# Designing a minibinder against MGME1

The target is mitochondrial genome maintenance exonuclease 1 (MGME1, UniProt Q9BQP7).

Target sequence: VPQNWFPIFNPERSDKPNASDPSVPLKIPLQRNVIPSVTRVLQQTMTKQQVFLLERWKQRMILELGEDGFKEYTSNVFLQGKRFHEALESILSPQETLKERDENLLKSGYIESVQHILKDVSGVRALESAVQHETLNYIGLLDCVAEYQGKLCVIDWKTSEKPKPFIQSTFDNPLQVVAYMGAMNHDTNYSFQVQCGLIVVAYKDGSPAHPHFMDAELCSQYWTKWLLRLEEYTEKKKNQ

Starting binder sequence: SPLEELLKEIEDLLKSVEWLLKEAEELYKKGDPWYALFLAEMALDFAEEAARLAEETGNPELIRRAKELIERAKELIEEIERALKK

Structure prediction before any mutation:
């Protein structure tokens, strides 16, 4: 149980559209800050079991590919992910639909993989947008806020070359989403809130992406786990 | 000794698989079957690795434990997949 509990939702905000909502998705710039990012907190607070399993996976990959092969593999995975997010931002942004789309960026198995998900996405409110929790002192960059099948979600897009997810992202994906959600819900740059999350795993071969919907109750459960990780991070930094 | 290091490595791997399966079972009971499935599949993958390593040692107890975890993971995966059908 976290020592300093804070609510994930803000009762003074609505998840419904209103007249003051922007006509284009918000893109709050990420500012240089000394406060930690969500991903840094999660990386610095991995459990012993998570660390062991990650190291085991790395050694297995290095055995198979060699050290240089493993470095090339991980670099390519990160590049593919970056290009995927750029493509999705372009697809979902009304300002870029006709003039600025790179046709090669849109030609990928990952984009094919998410087509059936994108048909259910509407009402995009934020894309690649910074969030900051001023009370809890963390920052993040969320991928997307939009309606999915009629429910407003923080949406996180993930790539996978294989049907099974990459081990590190598997452990912490839900915590990442709820951390962004909690920050956005209390960030003065936003006038609305979001109570649901969606993790979408897209596949390189174009196979249909798997959506992982998290309703408000599940998000609240993961929020408690996030608060414990943030608390652990804060304690580690006091002792450094 | 290289054999002792391998045996310890297998033991640590088996304990981590048990941990993964416990986490997957807990998530499943708490209403996150999609995430539970990811963890259970990861557990199966590592259990199969443990079995391959245990076979190299010829150690019958490690082989038995690894195979037992493989079956436990498969059963959990099947249960979760049935719950997620439709």
């Amino acid at each position: 149980v976290p020592q300093n509990w804070f609510p994930i939702f803000n009762p003074e905000r609505s998840d419904k559209p209103n007249a003051s909502d922007p006509s284009v998705p918000l893109k709050i710039p990420l500012q240089r800050n000394v406060i930690p990012s969500v991903t840094r907190v999660l990386q610095q607070t991995m459990t012993k079991q998570q660390v062991f399993l990650l190291e085991r996976w790395k050694q297995r990959m290095i055995l198979e590919l060699g050290e240089d092969g493993f470095k090339e593999y991980t670099s390519n995975v990160f590049l593919q992910g970056k290009r995927f997010h750029e493509a999705l931002e372009s697809i979902l942004s009304p300002q870029e639909t006709l003039k600025e789309r790179d046709e090669n960026l849109l030609k990928s198995g990952y984009i094919e993989s998410v087509q059936h998900i994108l048909k259910d996405v509407s009402g995009v409110r934020a894309l690649e947008s910074a969030v900051q929790h001023e009370t809890l002192n963390y920052i993040g960059l969320l991928d997307c806020v939009a309606e999915y099948q009629g429910k407003l979600c923080v949406i996180d897009w993930k790539t996978s070359e294989k049907p099974k997810p990459f081990i590190q992202s598997t452990f912490d994906n839900p915590l990442q989403v709820v951390a962004y959600m909690g920050a956005m819900n209390h960030d003065t740059n936003y006038s609305f809130q979001v109570q649901c999350g969606l993790i979408v795993v897209a596949y390189k071969d174009g196979s249909p992406a798997h959506p992982h919907f998290m309703d408000a109750e599940l998000c609240s459960q993961y929020w408690t786990k996030w608060l414990l990780r943030l608390e652990e991070y804060t304690e580690k930094k006091k002792n450094q | 000794s290289p054999l002792e290091e391998l045996l310890k490595e297998i033991e640590d791997l088996l304990k981590s698989v048990e941990w993964l399966l416990k986490e997957a079972e807990e998530l499943y009971k708490k209403g996150d079957p999609w995430y539970a499935l990811f963890l259970a599949e990861m557990a199966l993958d590592f259990a199969e690795e443990a079995a391959r390593l245990a076979e190299e040692t010829g150690n019958p107890e490690l082989i038995r434990r690894a195979k037992e975890l493989i079956e436990r993971a498969k059963e959990l995966i099947e249960e979760i997949e049935r719950a997620l059908k439709k």

All structures and binding effects described here are computed predictions, not measurements.

## The second helix and the loop before it

The first mutant, E23M/E41R, is predicted to be harmful relative to the starting design. It replaces a glutamate on each binder helix, but neither design can be placed reliably on the target, so contacts cannot explain the difference. The start remains the reference, the best design so far and the basis of the next mutant.

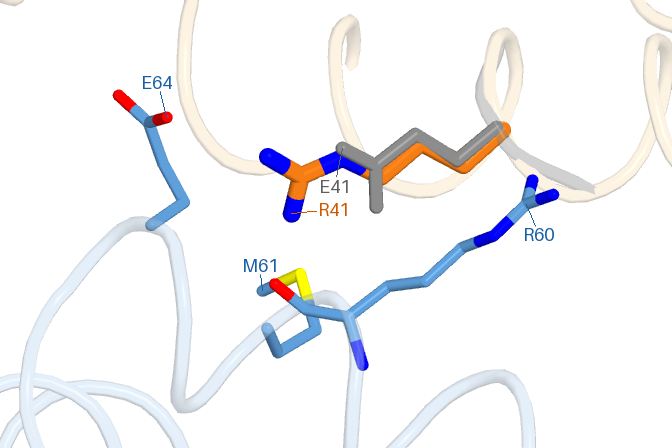
E41R near target Arg60, Met61 and Glu64, with the old binder overlaid on the new pose, the old side chain gray, the new one orange and target residues blue. Throughout, dashed lines are the polar contacts of just the one model drawn; the description keeps to bonds found in a majority of the models.

With Y35F/E41R, the modelled interface improves greatly. The binder now takes a definite position, with Phe35 on its second helix resting against target Phe171 and Pro174. Losing the hydroxyl may suit that nonpolar patch. Binder Arg41 finds no lasting partner, but the substitutions arrive together and neither can take sole credit. Both enter the reference.

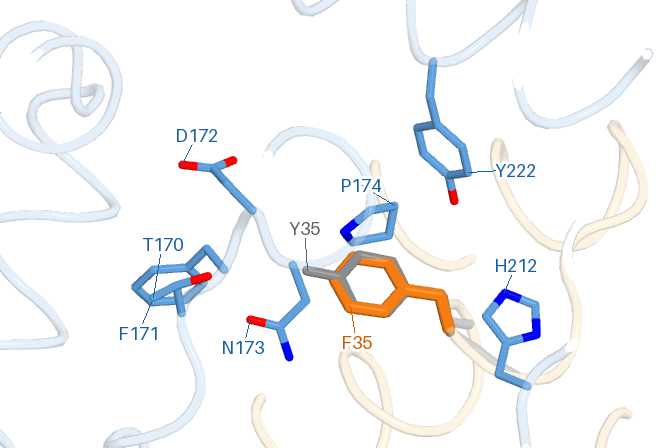
Y35F beside target Phe171, Pro174 and His212.

K29E/D32S/F35Y comes out behind in the prediction. Asp32, in the binder's loop, hydrogen-bonds to target His212 and Tyr222, whereas the shorter serine only grazes target Phe213 and Leu218. Binder Tyr35 adds hydrogen bonds to the target backbone, and position 29 stays unengaged. The lost loop bonds are a plausible cause, though binder Glu49 also stops lying against target Arg60.

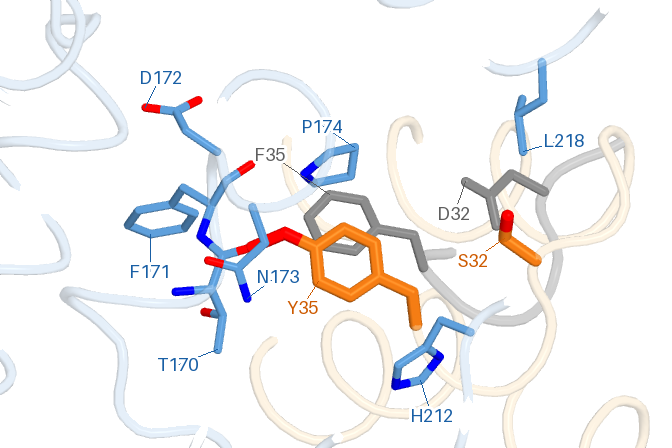
F35Y and D32S with target Thr170, Phe171, His212 and Leu218.

E9D/F35Y is predicted to be harmless, with no real gain. On the binder's first helix, Asp9 preserves the salt bridge that Glu9 makes with target Arg56. Binder Tyr35 leaves target Phe171 but stays against Pro174 and hydrogen-bonds to Asn173, suggesting that the site can accommodate a hydroxyl. The reference is unchanged.

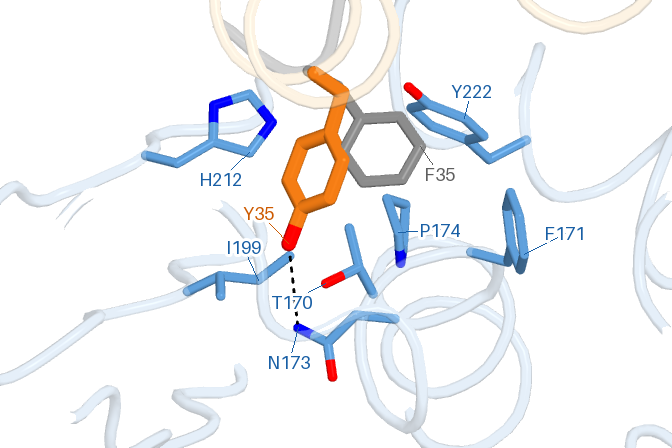
F35Y among target Asn173, Pro174, Ile199 and His212.

Under F35Y/F38W, the modelled interface deteriorates. Phe38, on the binder's second helix, only brushes target Phe166 and Ser169, while tryptophan lies against target Thr170 and Val201. Binder Tyr35 bonds to the target backbone. Elsewhere, binder Leu20 and Glu49 lose their packing against target Phe171 and Arg60, respectively. Enlarging two rings a helical turn apart may shift how the binder sits, and the pair is dropped.

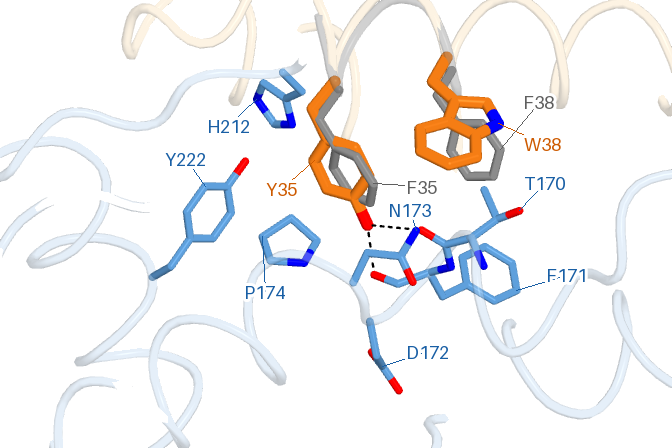
F35Y and F38W near target Thr170, Phe171, Pro174 and His212.

D12E/F38W is predicted to be advantageous. Binder residue 12 touches target Phe52 as either aspartate or glutamate, while Trp38 spreads over target Pro165, Thr170 and Val201. The broader ring is a plausible source of the gain, but the previous mutant also has it, so any benefit may depend on keeping binder Phe35 or adding Glu12. This mutant becomes the reference.

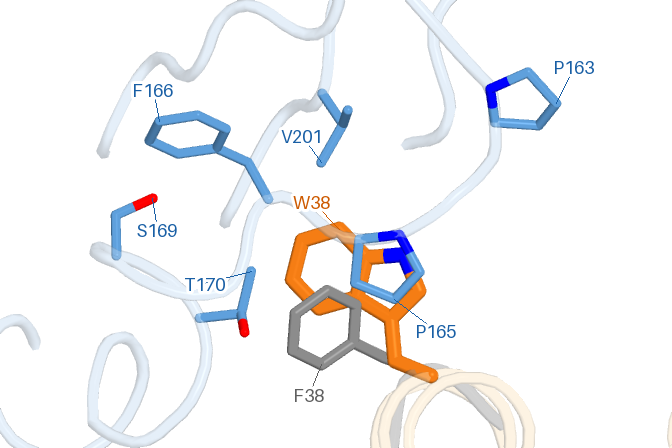
F38W beside target Pro165, Thr170 and Val201.

## The contact face across both helices

L13I/D32I/F35S/W38F is predicted to be severely damaging. The binder no longer has a reliable placement. In the reference, its Leu13 meets target Phe52, its Asp32 bonds to target His212 and Tyr222, and its rings at 35 and 38 cover target Pro174 and Val201. Isoleucine cannot supply aspartate's hydrogen bonds, and serine offers little nonpolar surface. Several anchors are probably weakened at once, though their shares cannot be separated.

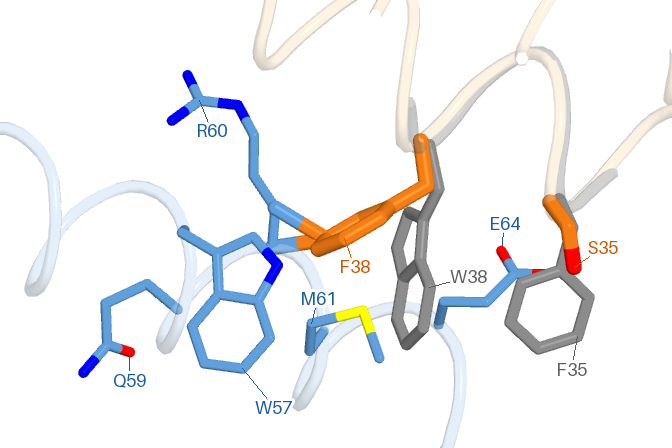
W38F and F35S near target Trp57, Arg60 and Met61, with the old binder overlaid on the new pose.

The prediction puts L13W/L20Y/K30Q/W34H far behind the reference. Binder Trp34 spans target Val201, His210 and His212, of which the smaller histidine keeps only His212. Binder Leu20 sits on target Phe171, but tyrosine instead meets target Gln49, Gln50, Leu53 and Phe166. Binder Trp19, Met42 and Phe46 also lose contacts. Although binder Trp13 reaches target Arg56 and binder Gln30 bonds to target Lys225, the additions apparently cannot offset the disturbed packing.

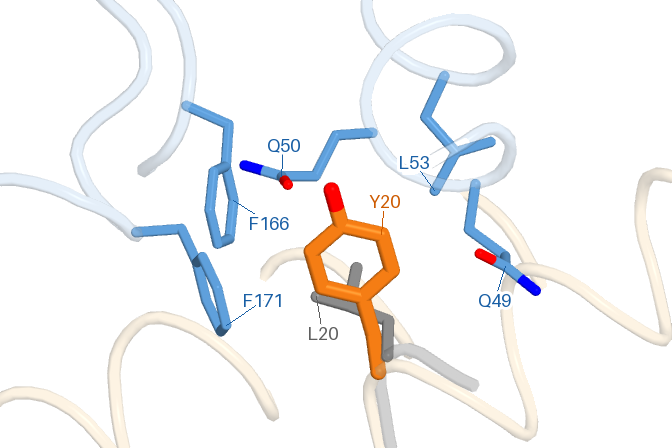
L20Y among target Gln49, Gln50, Leu53, Phe166 and Phe171.

L3K/E9L/K15E/K30M/E49D comes out far ahead in the prediction. Binder Leu9 trades the salt bridge to target Arg56 for packing against that residue and target Phe52. At the end of the binder's first helix, where Lys30 only skims target Gln221, Met30 nestles against target Gln221, Tyr222 and Lys225, and its backbone hydrogen-bonds to Gln221. Binder Glu26 gains a salt bridge to target Lys225, perhaps helped by the removal of a nearby positive charge, and binder Ser16 now meets target Phe52.

Binder Asp49 retains the salt bridges to target Arg56 and Arg60, while positions 3 and 15 have no stable partners. Closer nonpolar packing at 9 and 30 is the likeliest explanation, although neither is tested alone. All five substitutions pass into the reference.

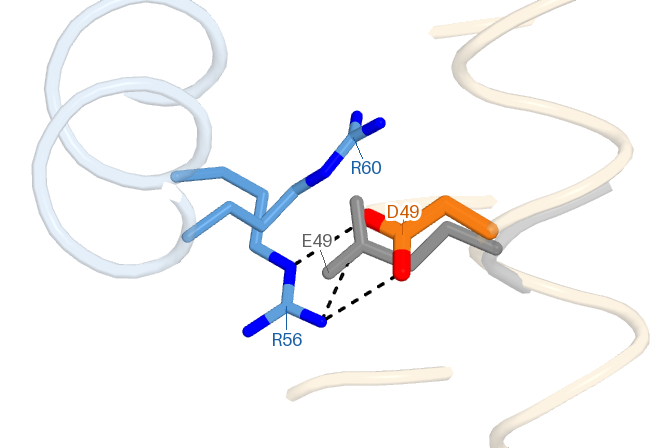
E49D facing target Arg56 and Arg60.

## Around target Pro174 and His212

E23L/F35Y is predicted to be tolerated, but does not displace the reference. Binder position 23 makes no consistent contact as glutamate or leucine. Binder Tyr35 stays on target Pro174 and bonds to the backbone of target Phe171 and Asn173, while binder Trp34 loses its contact with target Val201 and its bond to His210. These changes may cancel.

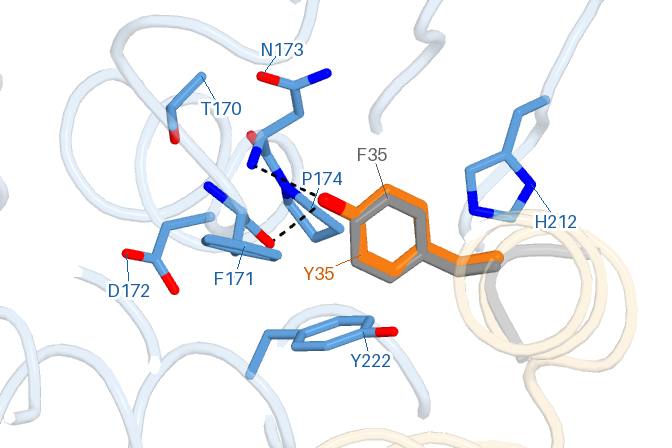
F35Y beside target Phe171, Asn173 and Pro174.

D32N/F35Y comes out level in the prediction and is not carried forward. Binder Asn32 keeps the hydrogen bonds to target His212 and Tyr222 that serine loses, suggesting that reach and hydrogen bonding matter more here than charge. Binder Tyr35 bonds to target Asn173, but binder Met30 and Trp34 give up their own hydrogen bonds.

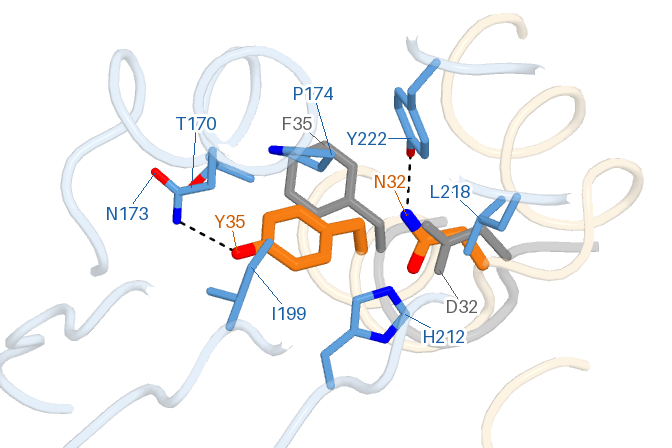
F35Y and D32N with target Asn173, Pro174, His212 and Tyr222.

With E23M/F35Y, the modelled interface neither improves nor deteriorates, and the reference stands. Binder Met23 finds no regular partner. Binder Tyr35 bonds to target Asn173, while binder Leu9, Leu20 and Trp34 shed some packing. This design shares Met23, Tyr35 and Arg41 with the first mutant, so the substitutions kept since then appear to support a placement that the earlier design lacks.

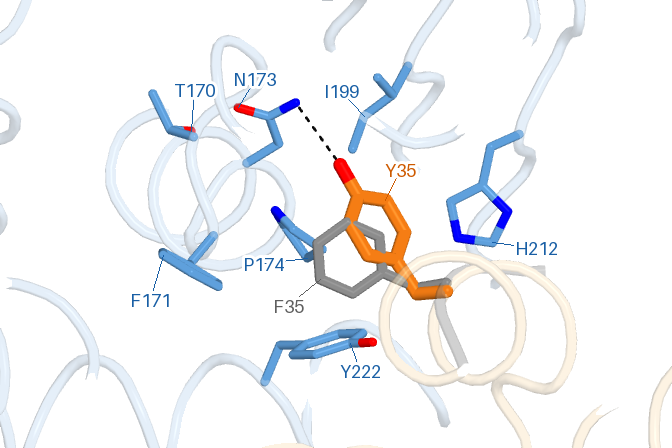
F35Y near target Asn173, Pro174 and His212.

## The arginine patch and the binder's periphery

D45W is predicted to be neutral. On the binder's second helix, Asp45 forms a salt bridge with target Arg60, whereas tryptophan lies against target Trp57, Arg60 and Phe166. Farther away, binder Glu26 loses its salt bridge and binder Trp34 loses part of its hold. The added surface seems only to compensate for these losses, and Asp45 stays.

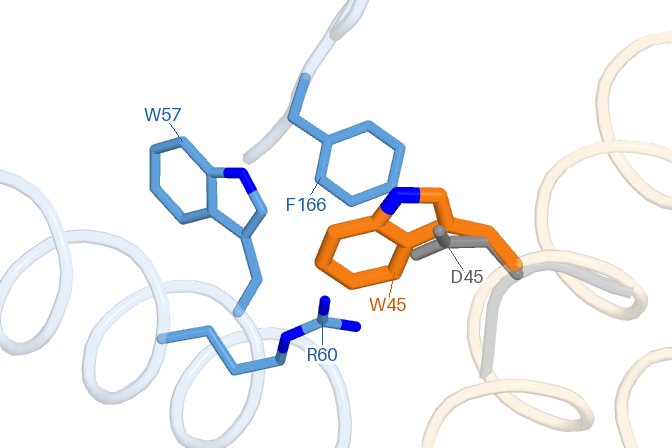
D45W against target Trp57, Arg60 and Phe166.

E5R/K8E/F35Y is predicted to be harmless but no help, leaving the reference in place. Both charge reversals fall early in the binder's first helix, without persistent target contact. Binder Tyr35 bonds to the backbone of target Thr170, and binder Trp38 also bonds to that residue. Binder Leu9 and Trp19 slip from target Arg56 and Thr47, respectively, which may balance the new bonds.

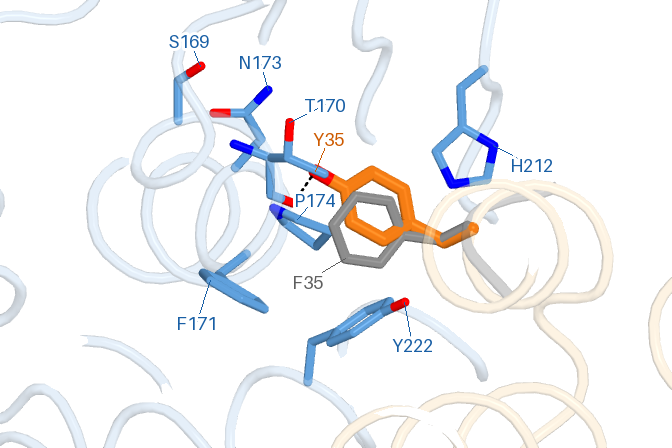
F35Y beside target Thr170, Phe171 and Pro174.

## The whole interface

The best design overall comes from the ninth mutant. It carries L3K/E9L/D12E/K15E/K30M/Y35F/F38W/E41R/E49D, has a confidently modelled interface, and comes out far ahead of the start in the prediction.

Final binder sequence: SPKEELLKLIEELLESVEWLLKEAEELYKMGDPWFALWLARMALDFAEDAARLAEETGNPELIRRAKELIERAKELIEEIERALKK

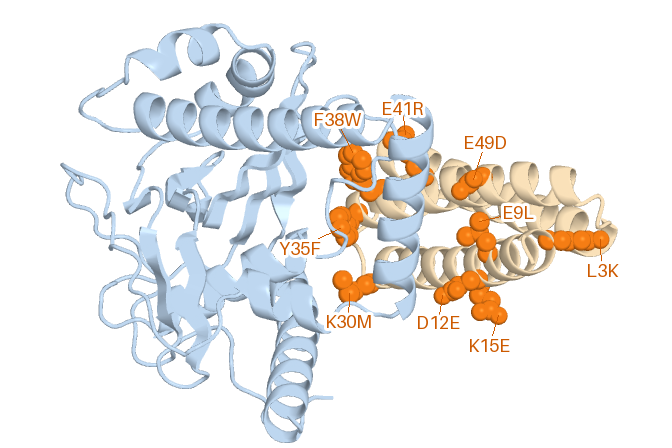
The final complex, with the target pale blue, the binder pale orange and side chains that differ from the start as orange spheres.

The predictions favor a largely nonpolar face on the binder's first helix. Its Leu9, Leu13, Trp19 and Leu20 cover the area around target Phe52 and Leu53. Its Leu27 and Met30 meet target Tyr222, with an acid at binder position 26 pairing with target Lys225. In the binder's loop, position 32 is best served by aspartate or asparagine, either of which hydrogen-bonds to target His212 and Tyr222.

On the second helix, the predictions favor tryptophan at 34 against target Val201, His210 and His212, and an aromatic ring at 35 over target Pro174. Tyrosine is often tolerated there, but no mutant restoring it comes out ahead. Binder Trp38 arrives with a gain, though it is not among the final design's steady contacts. Binder Met42 and Phe46 supply nonpolar surface around target Ile167, and acids at 45 and 49 complement the patch formed by target Arg56 and Arg60, with tryptophan also tolerated at 45.

The predictions disfavor combinations that remove the hydrogen bonds at binder position 32, shrink the rings at 34 or 35, or put bulky aromatics at 13 and 20. They show no evident reward for nonpolar residues at 23, or for new contacts gained at the expense of established ones.